# Minibinder variants against an archaeal tRNA methyltransferase

Target, tRNA (pseudouridine(54)-N(1))-methyltransferase from Archaea: MEKADGRIMREFVLYSRKGRTDGDFKTLKEAGRLDTVYQCILTSIFKSHAHRPGVVFHAVLGGPPRPPLRIRIDGDTLRDVRVDERSWEAILRSVLRGKAHPGISVDVMSIQGLVKRKHADGYKIYVLEEKGEDISECDLSGDILVVLGDHIGLPKKDEKFLLRFGRKMSLGRETYLAASCIDIVNYVIDRSVEH

Starting design, an 81-residue minibinder: NEDLEYMIDLSKKYFRGEIDSAHLVFAAIEAMEGYPDDDNEFFDLLLDSEDKDKIYEAIVKILSKKMGVSEEKIRELLEEN

A model of the two together, with the target as the first chain:
Amino acid sequence: MEKADGRIMREFVLYSRKGRTDGDFKTLKEAGRLDTVYQCILTSIFKSHAHRPGVVFHAVLGGPPRPPLRIRIDGDTLRDVRVDERSWEAILRSVLRGKAHPGISVDVMSIQGLVKRKHADGYKIYVLEEKGEDISECDLSGDILVVLGDHIGLPKKDEKFLLRFGRKMSLGRETYLAASCIDIVNYVIDRSVEH
Amino acid sequence: NEDLEYMIDLSKKYFRGEIDSAHLVFAAIEAMEGYPDDDNEFFDLLLDSEDKDKIYEAIVKILSKKMGVSEEKIRELLEEN
């Protein structure tokens, strides 16, 4: 879904390699770690008093029964949500069962298709990787898509494909949780707006 | 070859309309991770095209190349029930 000229987009995609692609699960943690997806939603979309404008979060799910599936959460249009995990468990189960929710869409989409489309739309693509260019050296102006792997990591062939369209970006030598990586990126971008 | 059998089955599902090209891209990248060679043209075709005849021929070529099986044998496997 394209934006009109003038809005700068900040987008994140988590590649959730084991995340279930249906709503048949007891808990987010047991659904191939959809709790990681929830935590990334929190750090990408929410601030203490509002949703972040111009932010979209994507989860590309690689788990059973029918991967891949993409959940798209648009911070500008998201409504009828709370921030607690239990409410998001219900929302995620519901949308994975095909039910509508304002600001959330679900479709069949690969990480390759998403990244290629965003690149064609003029987005700068950054793939988070320890050996990439340090974030302080990266151009984060304009429309960006930041690609994150989960605790399993981004498969080598997927990474190779994505690097046709993007560049590696490092957050330093420390290993962070995916949601923490999003916080760091948000902080760096937020700070640079005034400098 | 277990990877070949899997890819043949997935490809059949694709041509029967049971899965779309995103499912096929997902499965193909994983199944082919351990095989060298550049697959860019193949994946670009799957992502950019809905021409099933072109996709069929591309599948025949890539599976033959990756799995070391003749194109004729690949076609035979794809056309079995």

The site has a largely nonpolar side, formed by target loops carrying Gly62, Pro67, Pro68, Val108 and Met109. Beside it lies a helical surface where Gln112 and Phe161 sit among the positively charged Lys116, Lys157, Lys160 and Arg164. In the starting design, the binder's second helix runs across the loops toward Lys157, and a connecting loop leads into its third helix, which faces Lys116, Phe161 and Arg164.

All structures and binding outcomes here are predicted by a model, and none is measured.

## 1. Leu47Phe

Swapping Leu47 for phenylalanine in the binder's third helix gives a variant that ranks far lower than the starting design. The leucine rests against target Gln112 and Phe161. With phenylalanine, no reliable binding arrangement is predicted, so there are no new contacts to inspect. The side chain stays hydrophobic, which suggests that the larger, rigid ring fits this space poorly. Leu47 stays.

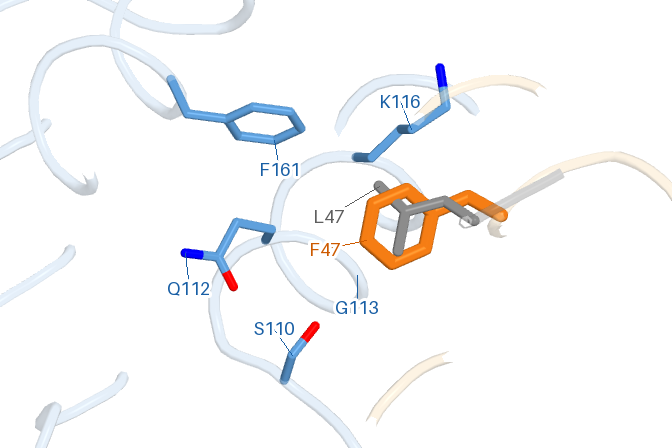
Leu47Phe, with the old side chain in gray, the new one in orange, and target Ser110, Gln112, Gly113, Lys116 and Phe161 in blue. Dashes in these pictures mark polar contacts in a single prediction; the text follows the consensus of the predictions, so the two can differ.

## 2. Asp44Leu

Asp44Leu, a turn earlier on the same helix, also ranks far lower than the start. The aspartate forms salt bridges with target Lys116 and Arg164. Leucine has a similar branched shape but no charge, and the model can no longer place the binder with confidence. A likely cause is that these basic residues lose a shared acidic partner.

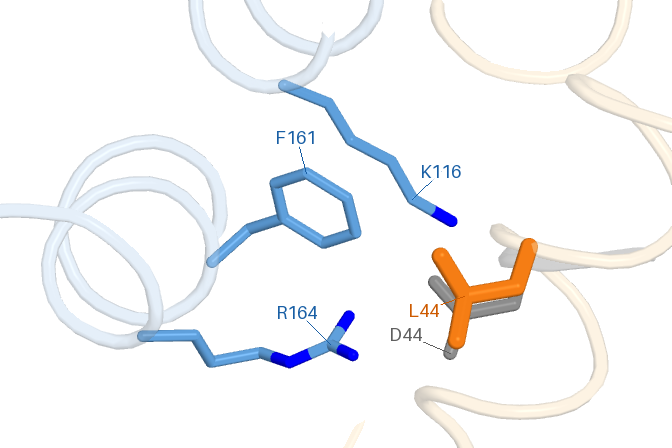
Asp44Leu laid onto the earlier design's pose, beside target Lys116, Phe161 and Arg164.

## 3. Asp44Tyr

With Asp44Tyr, the variant again ranks far lower than the start. Its position on the target is uncertain. Tyrosine can in principle hydrogen bond and lay its ring against a cation, but it cannot reproduce the salt bridges to target Lys116 and Arg164. Together with the leucine result, this points to a need for a compact, negatively charged side chain, and Asp44 is retained.

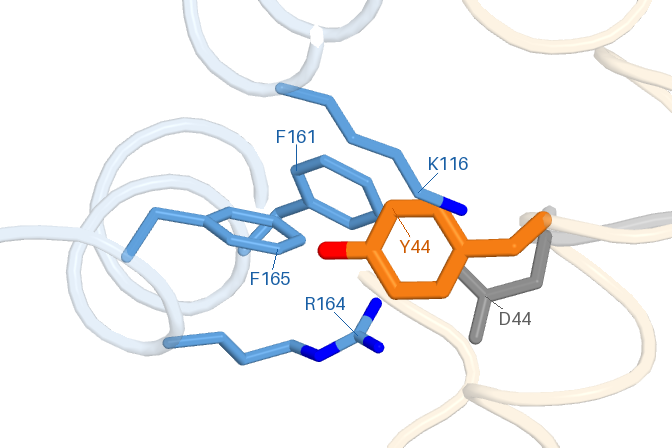
Asp44Tyr superimposed on the earlier design's pose, with target Lys116, Phe161, Arg164 and Phe165.

## 4. Glu33Tyr

The Glu33Tyr swap, in the binder's connecting loop, ranks far lower than the start and is dropped. Glu33 only grazes target Pro155, Lys156 and Lys157, yet the tyrosine variant yields no dependable complex. Such light contact does not explain so large a fall, although losing a negative charge near the lysines may contribute.

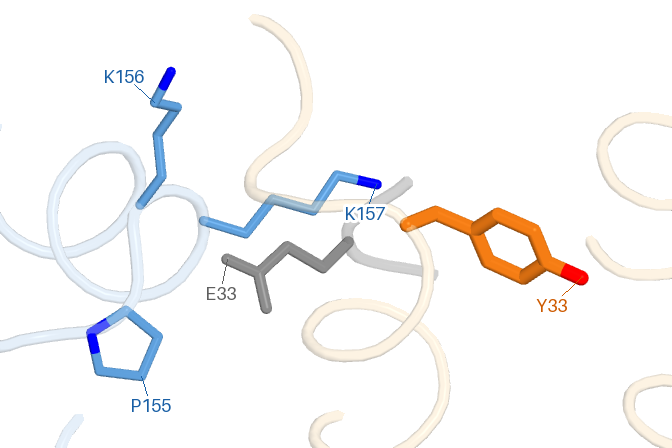
Glu33Tyr laid onto the earlier design's pose, near target Pro155, Lys156 and Lys157.

## 5. Phe26His

Phe26His, in the second helix, ranks higher than the start and becomes the best design so far. Phenylalanine lies against target Gly62, Pro67 and Pro68. The smaller, more polar histidine ring keeps the proline contacts and lets go of Gly62.

Farther along the binder, the backbones of Ile29 and Glu30 gain hydrogen bonds to target Lys157, and Tyr35 settles against target Lys160. Binder Lys66 is also no longer close to the like charge of Lys157. The smaller ring may let the helix seat differently, with the benefit appearing away from the swap itself.

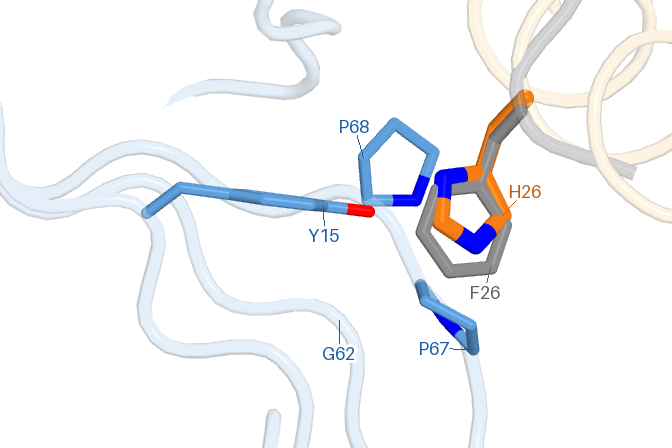
Phe26His with target Tyr15, Gly62, Pro67 and Pro68.

## 6. Pro36Glu

Adding Pro36Glu to the His26 design gives a variant that ranks higher again. The loop proline touches target Lys157 and Lys160, whereas glutamate only brushes Lys160. The gain in contact comes next door, where the backbone of binder Tyr35 now hydrogen bonds to Lys160. Removing proline's ring may free the loop to make that bond, and a negative charge plausibly suits the basic surroundings. The best design so far now carries Phe26His/Pro36Glu.

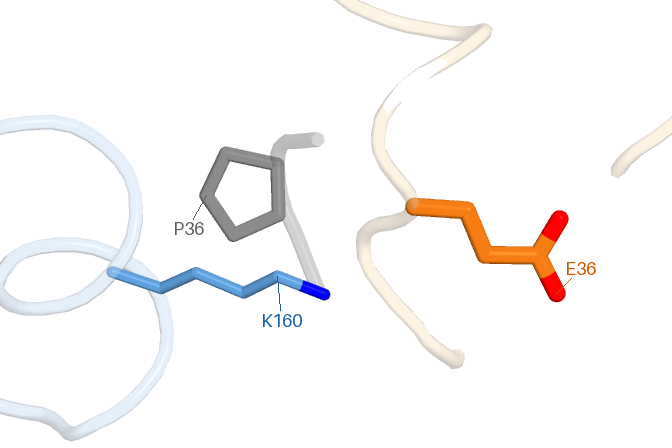
Pro36Glu beside target Lys160, with the old binder laid onto the new pose.

## 7. Asp48Ala

Asp48Ala ranks far lower than the best design so far. This third-helix aspartate pairs with target Lys116, while alanine holds no lasting contact with the target. The binder shifts: its Ala22 leaves target Val108 and Met109 for Pro68, and its Glu18 loses a backbone hydrogen bond to target Arg66. New contacts, including a salt bridge from binder Glu30 to target Arg17, do not compensate. Asp48 appears to help hold the whole binder in register, and it stays.

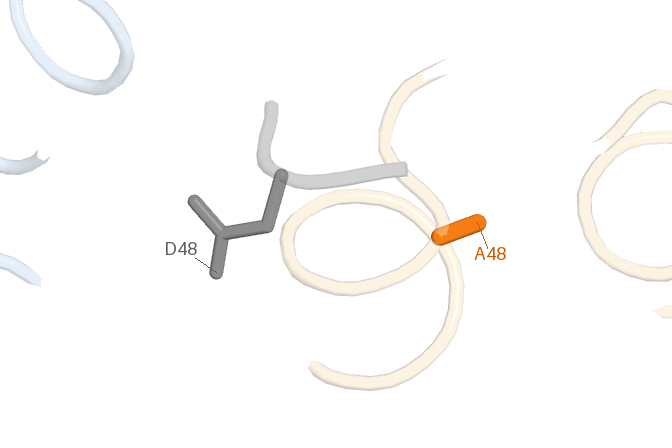
Asp48Ala with the old binder laid onto the new pose and no target residue near enough to draw.

## 8. Ala22Phe

Placing Ala22Phe in the second helix leaves the variant ranking lower than the best design so far. Alanine sits against target Val108 and Met109. Phenylalanine keeps these partners and also reaches Gly113 and Arg117, but the backbone bond from binder Glu18 to target Arg66 disappears. The added bulk may disturb the seating of this end of the helix, outweighing the broader contact. The swap is set aside.

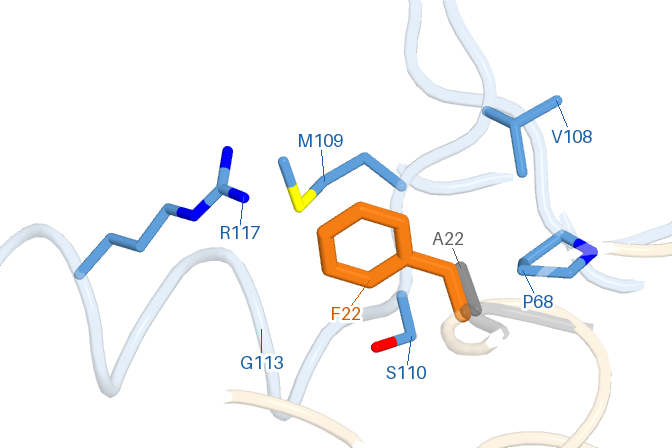
Ala22Phe among target Pro68, Val108, Met109, Ser110, Gly113 and Arg117.

## 9. Ile29Glu

Ile29Glu, late in the second helix, ranks lower and is not kept. Like isoleucine, glutamate lies against target Lys157 and hydrogen bonds to it through the backbone, but it also brings a negative charge up to target Asp158. The backbone bonds from binder Glu18 to Arg66 and from binder Glu30 to Lys157 are lost, as is Ala22's contact with target Met109. Repulsion from Asp158 is a reasonable explanation: a mostly basic surface can still be a poor home for an acid at a particular spot.

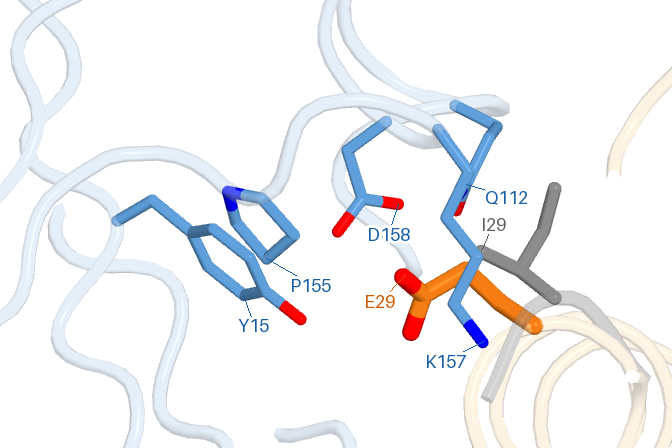
Ile29Glu with target Tyr15, Gln112, Pro155, Lys157 and Asp158.

## 10. Met32Gln

The Met32Gln variant ranks about level with the best design so far, so methionine stays. This loop residue hydrogen bonds to target Lys157 through its backbone, and glutamine does the same, which probably explains the tolerance. Binder His23 loses its hydrogen bond to the backbone of target Pro67, and binder Phe43 loses touch with target Phe161, without an evident net cost.

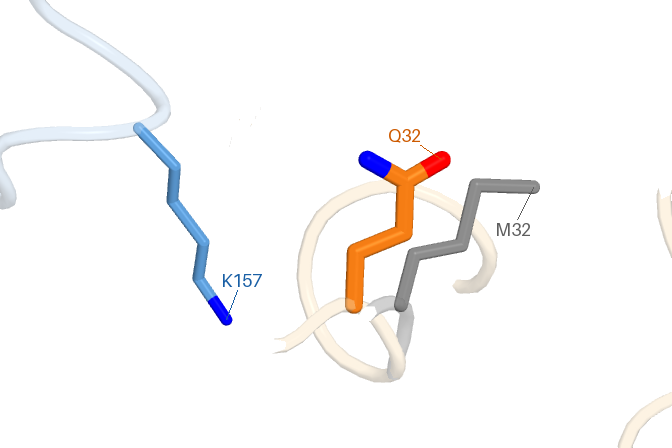
Met32Gln next to target Lys157.

## 11. Ala22Ile

With Ala22Ile, the design ranks far lower than the best so far. Isoleucine retains target Val108 and Met109 and adds Ser110, but its neighbours give way. Binder Asp20 leaves Val108, and the hydrogen bonds from binder Glu18 to Arg66 and from binder His23 to Pro67 are lost. As with phenylalanine, a larger side chain seems to prop the helix away from the target loops. Isoleucine branches right beside the backbone, which may make its bulk harder to accommodate. Ala22 remains.

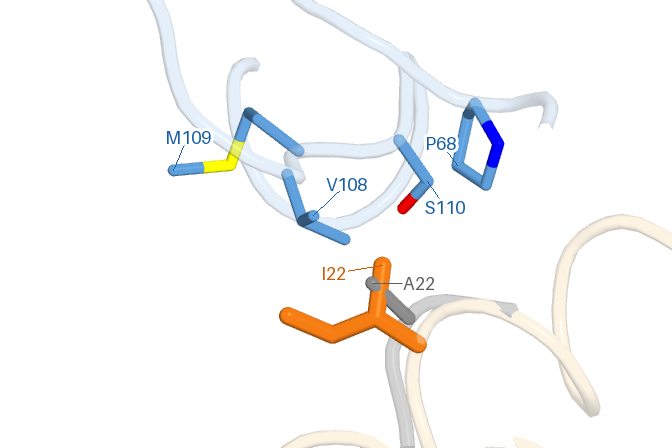
Ala22Ile facing target Pro68, Val108, Met109 and Ser110.

## 12. Glu30Tyr

Glu30Tyr, in the second helix, ranks far lower and is discarded. Glu30 makes a backbone hydrogen bond to target Lys157, although its charge lies near that of target Asp158. Tyrosine removes that pairing of like charges and hydrogen bonds to target Tyr15 and Asp158. However, Lys157 loses its bonds to the binder backbone at positions 29 and 30, along with its contact with binder Tyr35. The new bonds seem a poor trade for this hold on Lys157.

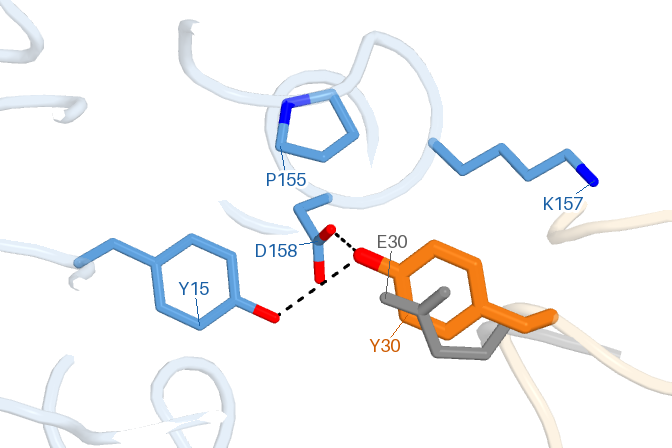
Glu30Tyr with target Tyr15, Pro155, Lys157 and Asp158.

## 13. Asn40Gln

Lengthening a third-helix side chain with Asn40Gln gives a variant that ranks lower than the best design so far. Either amide rests against target Arg164. With glutamine, binder Tyr35 also engages Arg164 and binder Glu36 forms a salt bridge with target Lys160, but the backbones of Ile29, Glu30 and Met32 all lose their bonds to target Lys157. The extra methylene may draw the loop toward Arg164 at the expense of Lys157. Asn40 is kept.

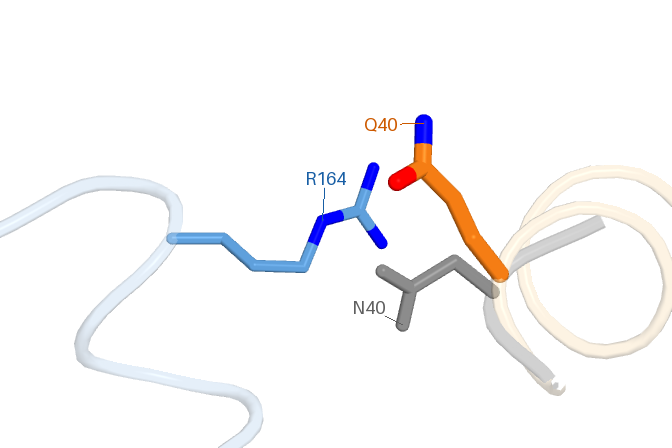
Asn40Gln beside target Arg164.

## 14. Asp37Ser

Asp37Ser leaves the ranking essentially unchanged and is not carried forward. At the start of the third helix, Asp37 has only marginal contact with target Lys160, and serine has no consistent partner. Binder Glu36 picks up a salt bridge with Lys160, perhaps making up for the missing acid. This position appears peripheral.

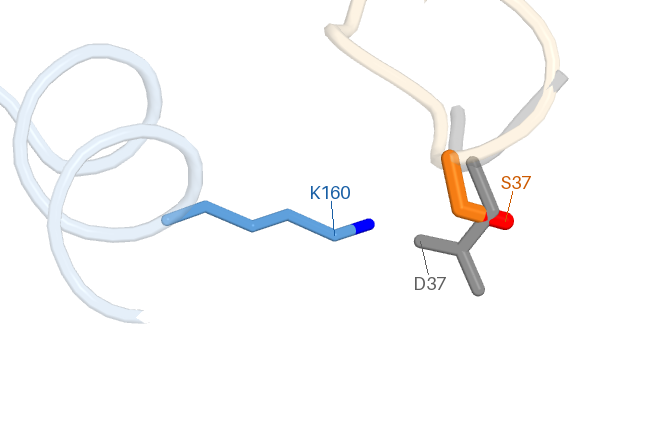
Asp37Ser near target Lys160.

## 15. Ile29Phe

Ile29Phe ranks higher than the best design so far and is kept. Where isoleucine leans only on target Lys157, phenylalanine spreads across Gln112, Lys157, Asp158 and Phe161. Its own backbone bond to Lys157 persists, although that of binder Glu30 is lost. The ring probably fills available space between the target helices, and it can approach Asp158 without the repulsion expected for glutamate.

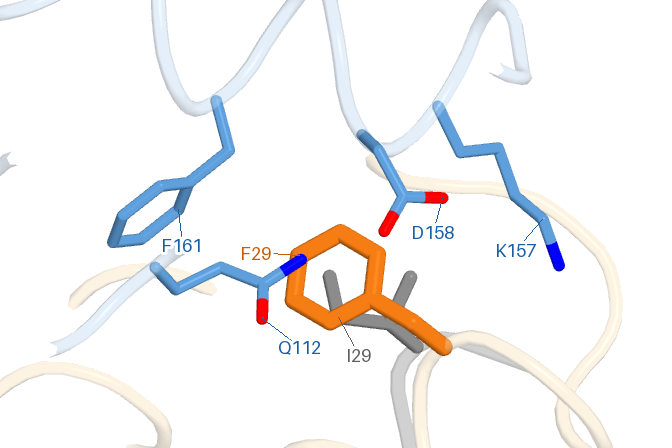
Ile29Phe with target Gln112, Lys157, Asp158 and Phe161.

## The resulting design and the target's preferences

The best design overall carries Phe26His/Ile29Phe/Pro36Glu. It ranks far higher than the start, and its interface is predicted with confidence.

Final sequence: NEDLEYMIDLSKKYFRGEIDSAHLVHAAFEAMEGYEDDDNEFFDLLLDSEDKDKIYEAIVKILSKKMGVSEEKIRELLEEN

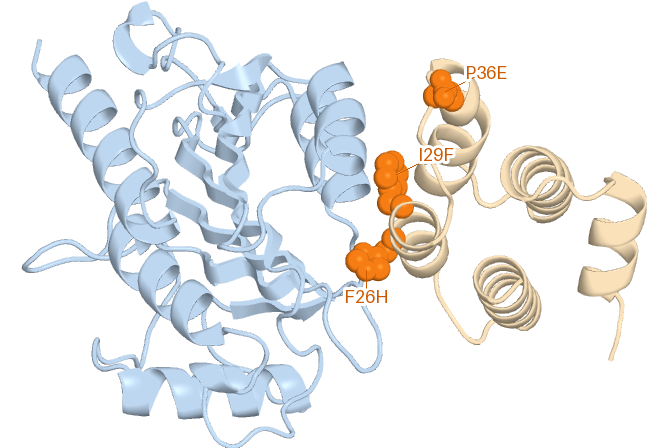
The whole final complex, with the target in pale blue, the binder in pale orange, and the side chains changed by Phe26His/Ile29Phe/Pro36Glu as orange spheres.

Against the target loops, the predictions favor a close fit with modest side chains. Binder position 22 does best as alanine on Val108 and Met109, flanked by Asp20 and His23, and position 26 prefers histidine to phenylalanine over Pro67 and Pro68.

In the middle of the site, they favor hydrophobic contact around target Gln112 and Phe161: an aromatic ring at binder position 29 and leucine at 47, accompanied by Val25, Tyr35 and Phe43. The binder backbone holds target Lys157 from positions 29 and 32, and Lys160 from position 35, with glutamate preferred to proline at 36. Along the basic edge, they favor Asp44 pairing with target Lys116 and Arg164, Asp48 pairing with Lys116, and the short amide of Asn40 against Arg164.

The predictions disfavor removing the acids at 44 or 48, adding bulk at 22, 40 or 47, replacing the glutamates at 30 or 33 with tyrosine, and placing an acid at 29 beside target Asp158. Extra contacts at a swapped residue are no guarantee of better predicted binding, so each needs weighing against what the rest of the interface gives up.